Interface mutations in a minibinder against a ChrR-like cupin domain-containing protein

The surface covered by the binder was made up mostly of loops, together with a short helical segment and a few strand residues, and it mixed polar and charged side chains with nonpolar ones. It belonged to a ChrR-like cupin domain-containing protein with this sequence: MRKPELEFHLPDAPWTAPPAAGPGVEERVLAEDPERGCRTALVRWAPGTDTSDQGVARHDFWEEVYLVEGTLHDLTLNQTFTTGMYACRPPNMPHGPWTTETGVTMLVITYP

The starting design was a helical minibinder of 70 residues: ESRAAKRARLERQLADVQAKLKKLRKANAARRASGKGSPEERAEATRRYKSNVQPLFKENDYLRRELAEL

Structure prediction before any mutation:
């Protein structure tokens, strides 16, 4: 199934907590095509979220992230990123792990 | 150094780094949960934690990469 045809609208999908994500992580899927592996979602992390038990992440798909609101700290780089910043991660790019003192909301787009 | 010996060495080094990280994360989580300290003391403790774990996360990623290339 391809991503749907969607004009500007207020998303009404519920925030859900994926089982594999640690506590404080929720997502709202905006559009997806599971057969092609394409997904666009809002992801939010509660204040105090820390993904250090997951280590440095790598995955075999593209990931683009726009920071809609809040801050995100990369524990490997020891750098804090904030609202308005953008990342484009090709397959296997190392990133994280992360903390957020304020919480953060991100627009996350993933595809092969 | 043989491929088998190198793998064993990297695995030991990785386990050591992961043990250090686990100890630091546990201590930091307990400190944060306690709520102890002034806002300034808590900010300093957070900065110190971030500084202490940074080299360990770098080493962890390096070791994982080396193992994947064997």
């Amino acid at each position: 199934m391809r991503k749907p045809e969607l004009e500007f609208h207020l998303p009404d999908a519920p925030w859900t907590a994926p089982p594999a994500a640690g506590p404080g992580v929720e997502e709202r899927v905006l559009a997806e095509d599971p057969e092609r592996g394409c997904r666009t979602a809002l992801v939010r992390w509660a204040p105090g979220t820390d993904t250090s038990d997951q280590g440095v992440a790598r995955h075999d798909f593209w990931e683009e992230v726009y920071l809609v609101e809040g801050t995100l700290h990369d524990l490997t780089l020891n750098q804090t990123f904030t609202t308005g910043m953008y990342a484009c991660r090709p397959p296997n790019m190392p990133h994280g792990p992360w903390t957020t003192e304020t919480g953060v909301t991100m627009l996350v787009i993933t595809y092969p | 150094e043989s491929r088998a010996a190198k793998r064993a060495r990297l695995e030991r080094q990785l386990a050591d780094v992961q043990a250090k990280l686990k100890k630091l994360r546990k201590a930091n989580a307990a400190r944060r949960a306690s709520g102890k300290g002034s806002p300034e003391e808590r900010a300093e403790a957070t900065r110190r934690y971030k500084s202490n774990v940074q080299p360990l996360f770098k080493e962890n990623d390096y070791l994982r990469r080396e193992l994947a290339e064997l």

All structures were computed rather than measured, and so was every outcome, which came from comparing predicted interfaces. Each design was made from the best one so far, the incumbent, and judged against it.

The first design introduced K50L into the binder's second helix. Lys50 had no assignable contacts, because the starting binder could not be placed reliably on the target. Predicted binding after K50L was weaker, and the starting design remained the incumbent. The leucine variant had no reliable placement either, so contacts could not explain the difference.

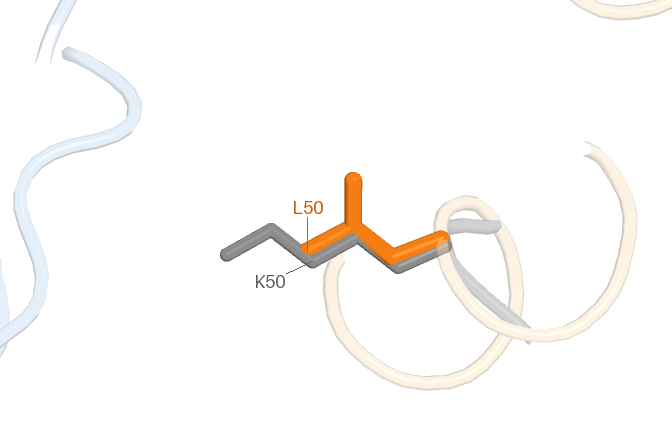
K50L, with the old binder laid onto the new pose, the old side chain in gray and the new in orange; target residues, blue in close-ups, are too distant to appear here. Throughout, dashed lines are the polar contacts of just the one model drawn; the discussion ignores those that don't recur across predictions.

R65Q changed a residue near the end of the second helix, where the partners of Arg65 were likewise unknown. With this mutation, modelled binding to the target got far better, and the design became the incumbent. The binder now took a defined position, with its Gln65 lying against target Arg58 and forming a hydrogen bond to it. An arginine at position 65 would probably have repelled that positive side chain, whereas the neutral amide could accept a hydrogen bond from it.

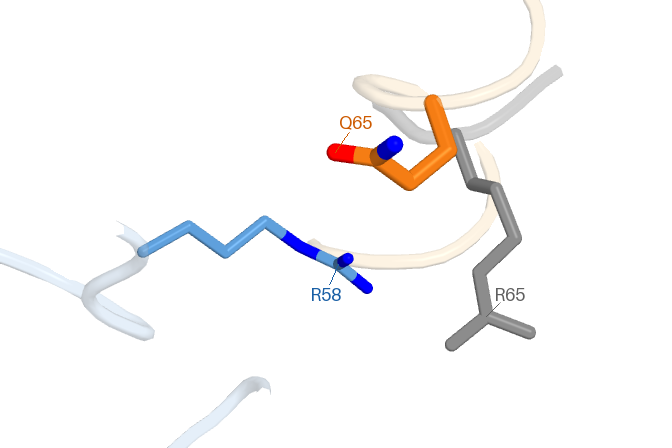
R65Q, shown with target Arg58.

V53K replaced a second-helix valine that only grazed target Leu75. The design was predicted to come out far behind the incumbent, and Val53 was kept. No dependable binding arrangement remained. Light as the valine contact was, a long, charged side chain may have been hard to accommodate beside the nonpolar leucine.

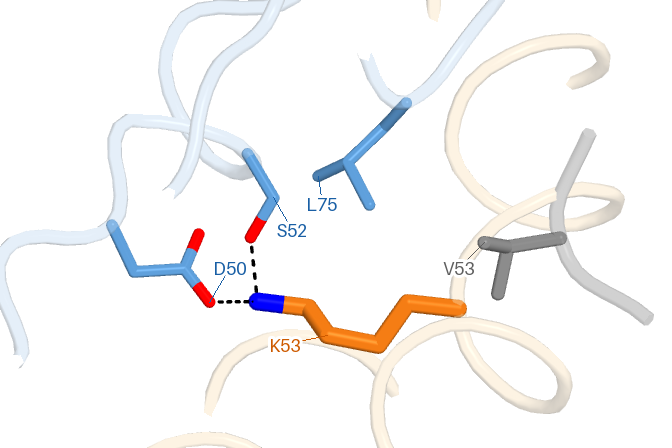
V53K, shown with target Asp50, Ser52 and Leu75.

K58A/D61G altered the second helix in two places. Binder Lys58 had rested on target Thr76, while binder Asp61 had lain against target Val56 and formed a salt bridge with target Arg58. In this variant, the computed association was far weaker than in the incumbent, and neither mutation was retained. The binder could no longer be placed with confidence. Lost packing, the missing salt bridge and the tendency of glycine to loosen a helix were all plausible causes, but the paired change did not separate them.

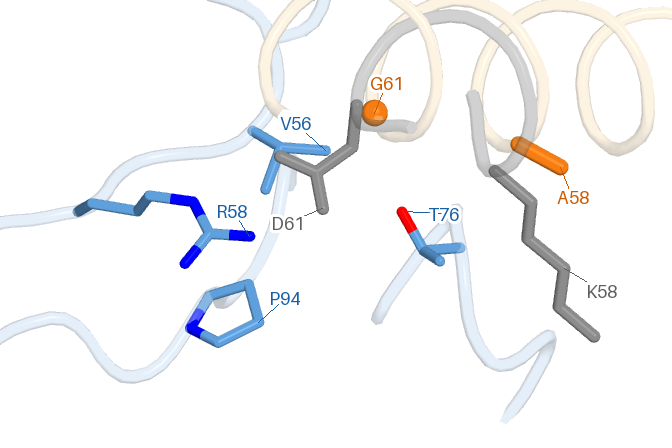
K58A/D61G, shown with target Val56, Arg58, Thr76 and Pro94.

Q54S shortened a residue in the middle of the second helix. Gln54 had hydrogen-bonded to the backbone of target Thr76 and Leu77 and leaned on target Thr76 and Asn78. The mutation greatly improved predicted affinity and joined R65Q in the incumbent. Ser54 kept only the hydrogen bond to the Thr76 backbone. Since the gain came with fewer contacts at this position, the smaller side chain may have let the helix sit more comfortably against the target loop.

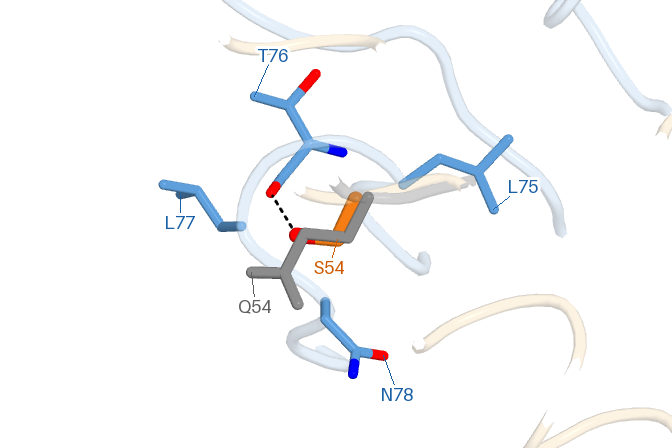
Q54S, shown with target Leu75, Thr76, Leu77 and Asn78.

R32K exchanged one basic residue for another in the binder's first helix, where Arg32 just reached target Glu101. Expected binding after R32K was about the same, and the incumbent kept its arginine. Lys32 made no persistent contact with the target. Presumably little was lost because the original contact was faint and the positive charge was preserved.

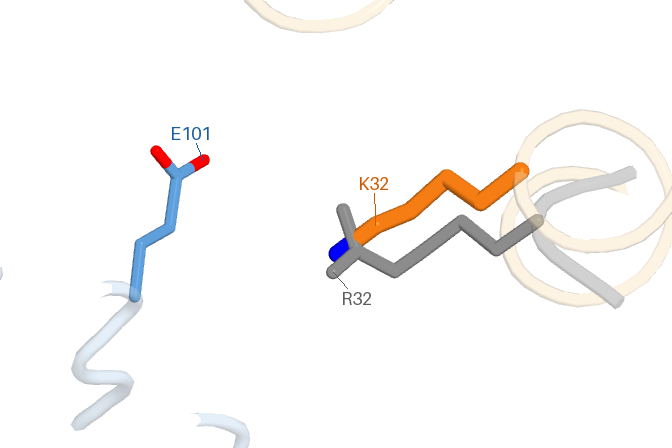
R32K, shown with target Glu101.

S54Y put an aromatic ring in place of the binder serine that hydrogen-bonded to the backbone of target Thr76. With tyrosine there, predicted binding got far worse, and the mutation was dropped. The variant had no well-defined position on the target. Tyrosine also carries a hydroxyl, but at the far end of a rigid ring that was probably too large for the space beside the loop.

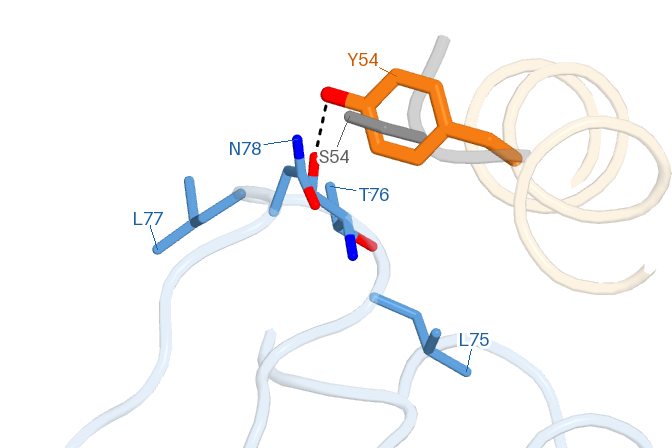
S54Y, shown with target Leu75, Thr76, Leu77 and Asn78.

T46I changed a threonine early in the second helix that brushed target Glu101. This design was expected to fall far behind the incumbent and was set aside. Ile46 touched Glu101 just as lightly, so the contacts did not account for the loss. One possibility was that a wholly nonpolar side chain suited the neighboring carboxylate less well than a hydroxyl did.

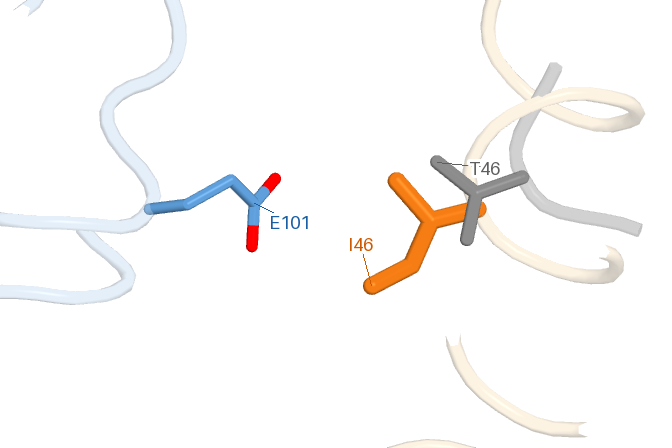
T46I, shown with target Glu101.

K23A/N60H combined a mutation in the first helix with one in the second. Neither Lys23 nor Asn60 had been in lasting contact with the target. In this variant, the modelled association was stronger than in the incumbent, and both mutations were carried forward alongside Q54S/R65Q. Ala23 and His60 made no lasting contact either, leaving the gain unexplained by their interactions. An indirect effect on helix stability or positioning was conceivable, but neither mutation could be credited alone.

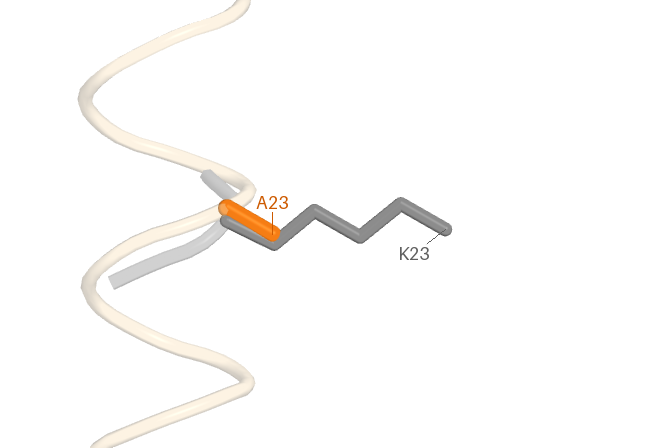
K23A from the K23A/N60H design, with no target residue near enough to be drawn.

S54T added a methyl group to binder Ser54, the hydrogen-bond partner of the target Thr76 backbone. The mutation sharply weakened predicted affinity, and serine stayed. Thr54 bonded instead to the backbone of target Leu75 and pressed against target Thr76 and Asn78. Branching so close to the helix may have crowded the loop and redirected the hydroxyl. As with glutamine, extra packing at this position accompanied a poorer prediction.

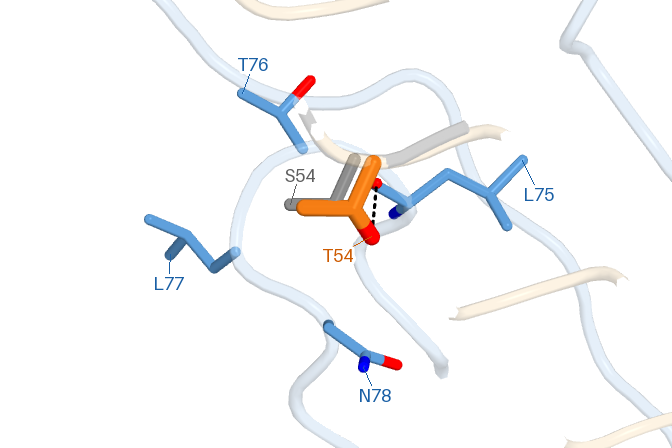
S54T, shown with target Leu75, Thr76, Leu77 and Asn78.

S54Y/F57K changed residues about a turn apart on the second helix. Ser54 had bonded to the backbone of target Thr76, and Phe57 had nestled among target Ser52, Leu75, Thr76 and Pro97. The design was predicted to trail the incumbent by a wide margin and was discarded. Its placement on the target became uncertain. Lysine seemed a poor substitute for a ring in that partly nonpolar patch, but S54Y had already been very damaging alone, so the cost of F57K could not be determined.

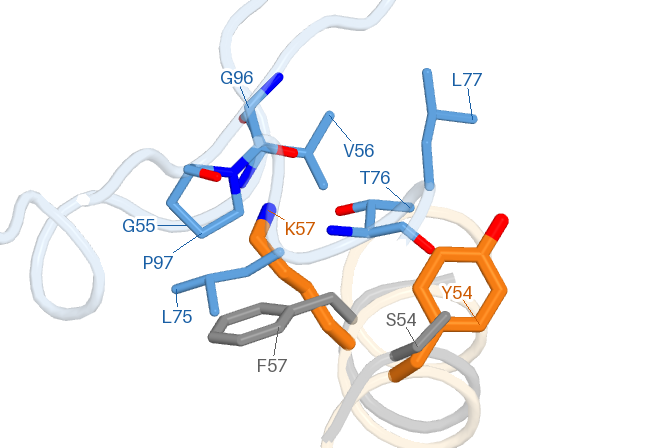
S54Y/F57K laid onto the earlier design's pose, with target Gly55, Val56, Leu75, Thr76, Leu77, Gly96 and Pro97.

K50E reversed the charge of binder Lys50, which in the incumbent lay against His73 on a target strand. With glutamate there, computed binding got far worse, and lysine was retained. No trustworthy pose emerged. The shorter, acidic side chain may have failed to reproduce the packing on histidine, and its charge may have been unwelcome on a target that is acidic overall.

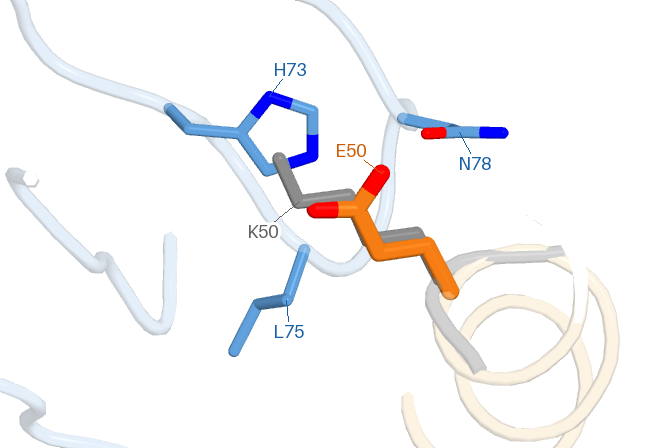
K50E laid onto the earlier design's pose, with target His73, Leu75 and Asn78.

S54V placed a branched, nonpolar residue where binder Ser54 hydrogen-bonded to the backbone of target Thr76. The design was expected to finish far behind the incumbent and was not kept. The binder no longer had a reliable position. Valine resembles threonine in shape but has no hydroxyl, so it probably crowded the loop while offering the backbone no polar partner.

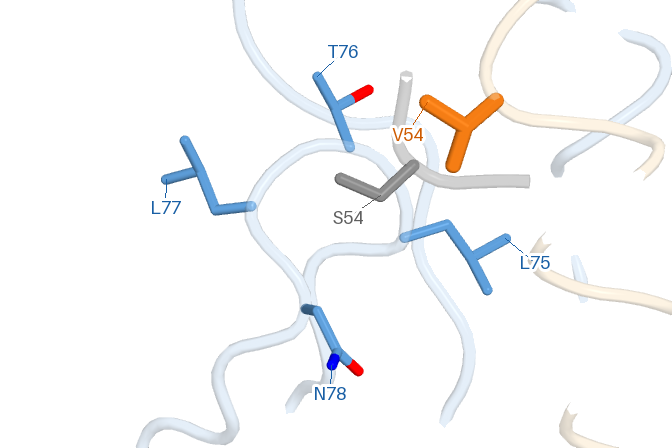
S54V, shown with target Leu75, Thr76, Leu77 and Asn78.

K50A cut the binder lysine resting on target His73 back to a methyl group. In this variant, the predicted association was far weaker than in the incumbent, which stayed unchanged. The binder shifted, and Ala50 settled against target Leu75 and Asn78. Together with the leucine and glutamate results, this suggested that the length and positive charge of lysine helped to position the helix, although leucine had been tried only in the poorly placed starting design.

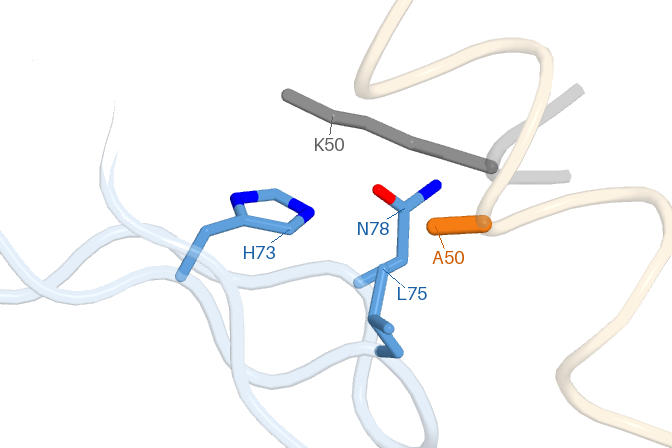
K50A, shown with target His73, Leu75 and Asn78.

R32V replaced the first-helix arginine, which in the current incumbent formed a salt bridge with target Glu101. The mutation greatly reduced modelled affinity and was rejected. Val32 had no consistent contact with the target. Valine lacks both the reach and the charge to pair with glutamate, and it is less suited to a helix. The earlier tolerance of lysine fitted a preference for a long, basic residue, though that comparison predated the salt bridge.

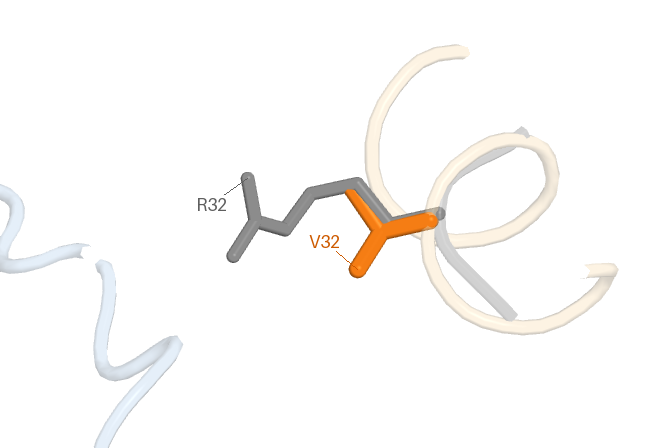
R32V, with the old binder laid onto the new pose and no target residue near enough to be drawn.

S54D substituted a carboxylate for the hydroxyl of binder Ser54, which engaged the backbone of target Thr76. Predicted binding after S54D was far weaker, and serine was again retained. The complex could not be modelled with confidence. Aspartate is fairly small, but its charged side chain cannot donate a hydrogen bond, and it would probably have been unfavorable near the backbone carbonyls of the loop.

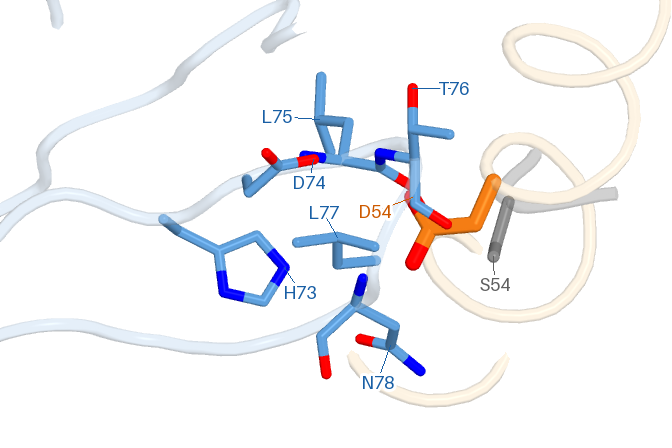
S54D laid onto the earlier design's pose, with target His73, Asp74, Leu75, Thr76, Leu77 and Asn78.

K58E reversed the charge of the second-helix lysine that lay across target Thr76. The design was predicted to come out far behind the incumbent, and Lys58 stayed. Glu58 only skimmed Thr76. Reduced packing, perhaps compounded by the negative charge, was a likely cause. The loss with K58A/D61G was consistent with this reading, although that design had also removed Asp61.

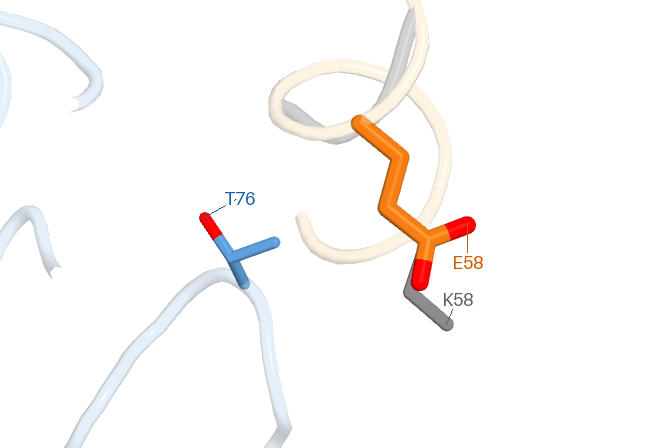
K58E, shown with target Thr76.

The best design overall carried K23A/Q54S/N60H/R65Q. It was predicted to bind far better than the starting design, and its interface was modelled with confidence. Its sequence was: ESRAAKRARLERQLADVQAKLKALRKANAARRASGKGSPEERAEATRRYKSNVSPLFKEHDYLRQELAEL

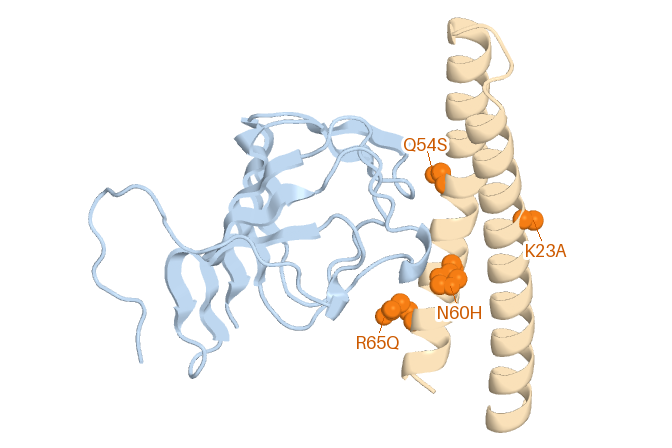
The whole final complex, with the target in pale blue, the binder in pale orange and the side chains of K23A/Q54S/N60H/R65Q as orange spheres.

The predictions favored an interface carried mainly by the binder's second helix. At its center, the aromatic Phe57 sat among target Ser52, Leu75, Thr76 and Pro97, while Ser54 hydrogen-bonded to the target Thr76 backbone. Position 54 appeared to need a small, uncharged, unbranched hydrogen-bond donor, since glutamine, tyrosine, threonine, valine and aspartate all fared far worse. On either side, the long, basic Lys50 and Lys58 rested on target His73 and Thr76, respectively. Target Arg58 was met by the acidic Asp61 and the neutral amide of Gln65, and binder Arg64 hydrogen-bonded to the backbone of target Val56. From the first helix, Arg25 lay against target Ser52 and Arg32 paired with target Glu101. The individual roles of Arg25, Phe57, Asp61 and Arg64 rested on modelled contacts, as none was mutated alone, and Ala23 and His60 were supported only as a pair.

The predictions argued against arginine at binder position 65, lysine in place of the nonpolar Val53, isoleucine in place of the polar Thr46 and valine in place of the basic Arg32. They also disfavored shorter or acidic replacements for Lys50 and Lys58, and added bulk, branching or negative charge at position 54.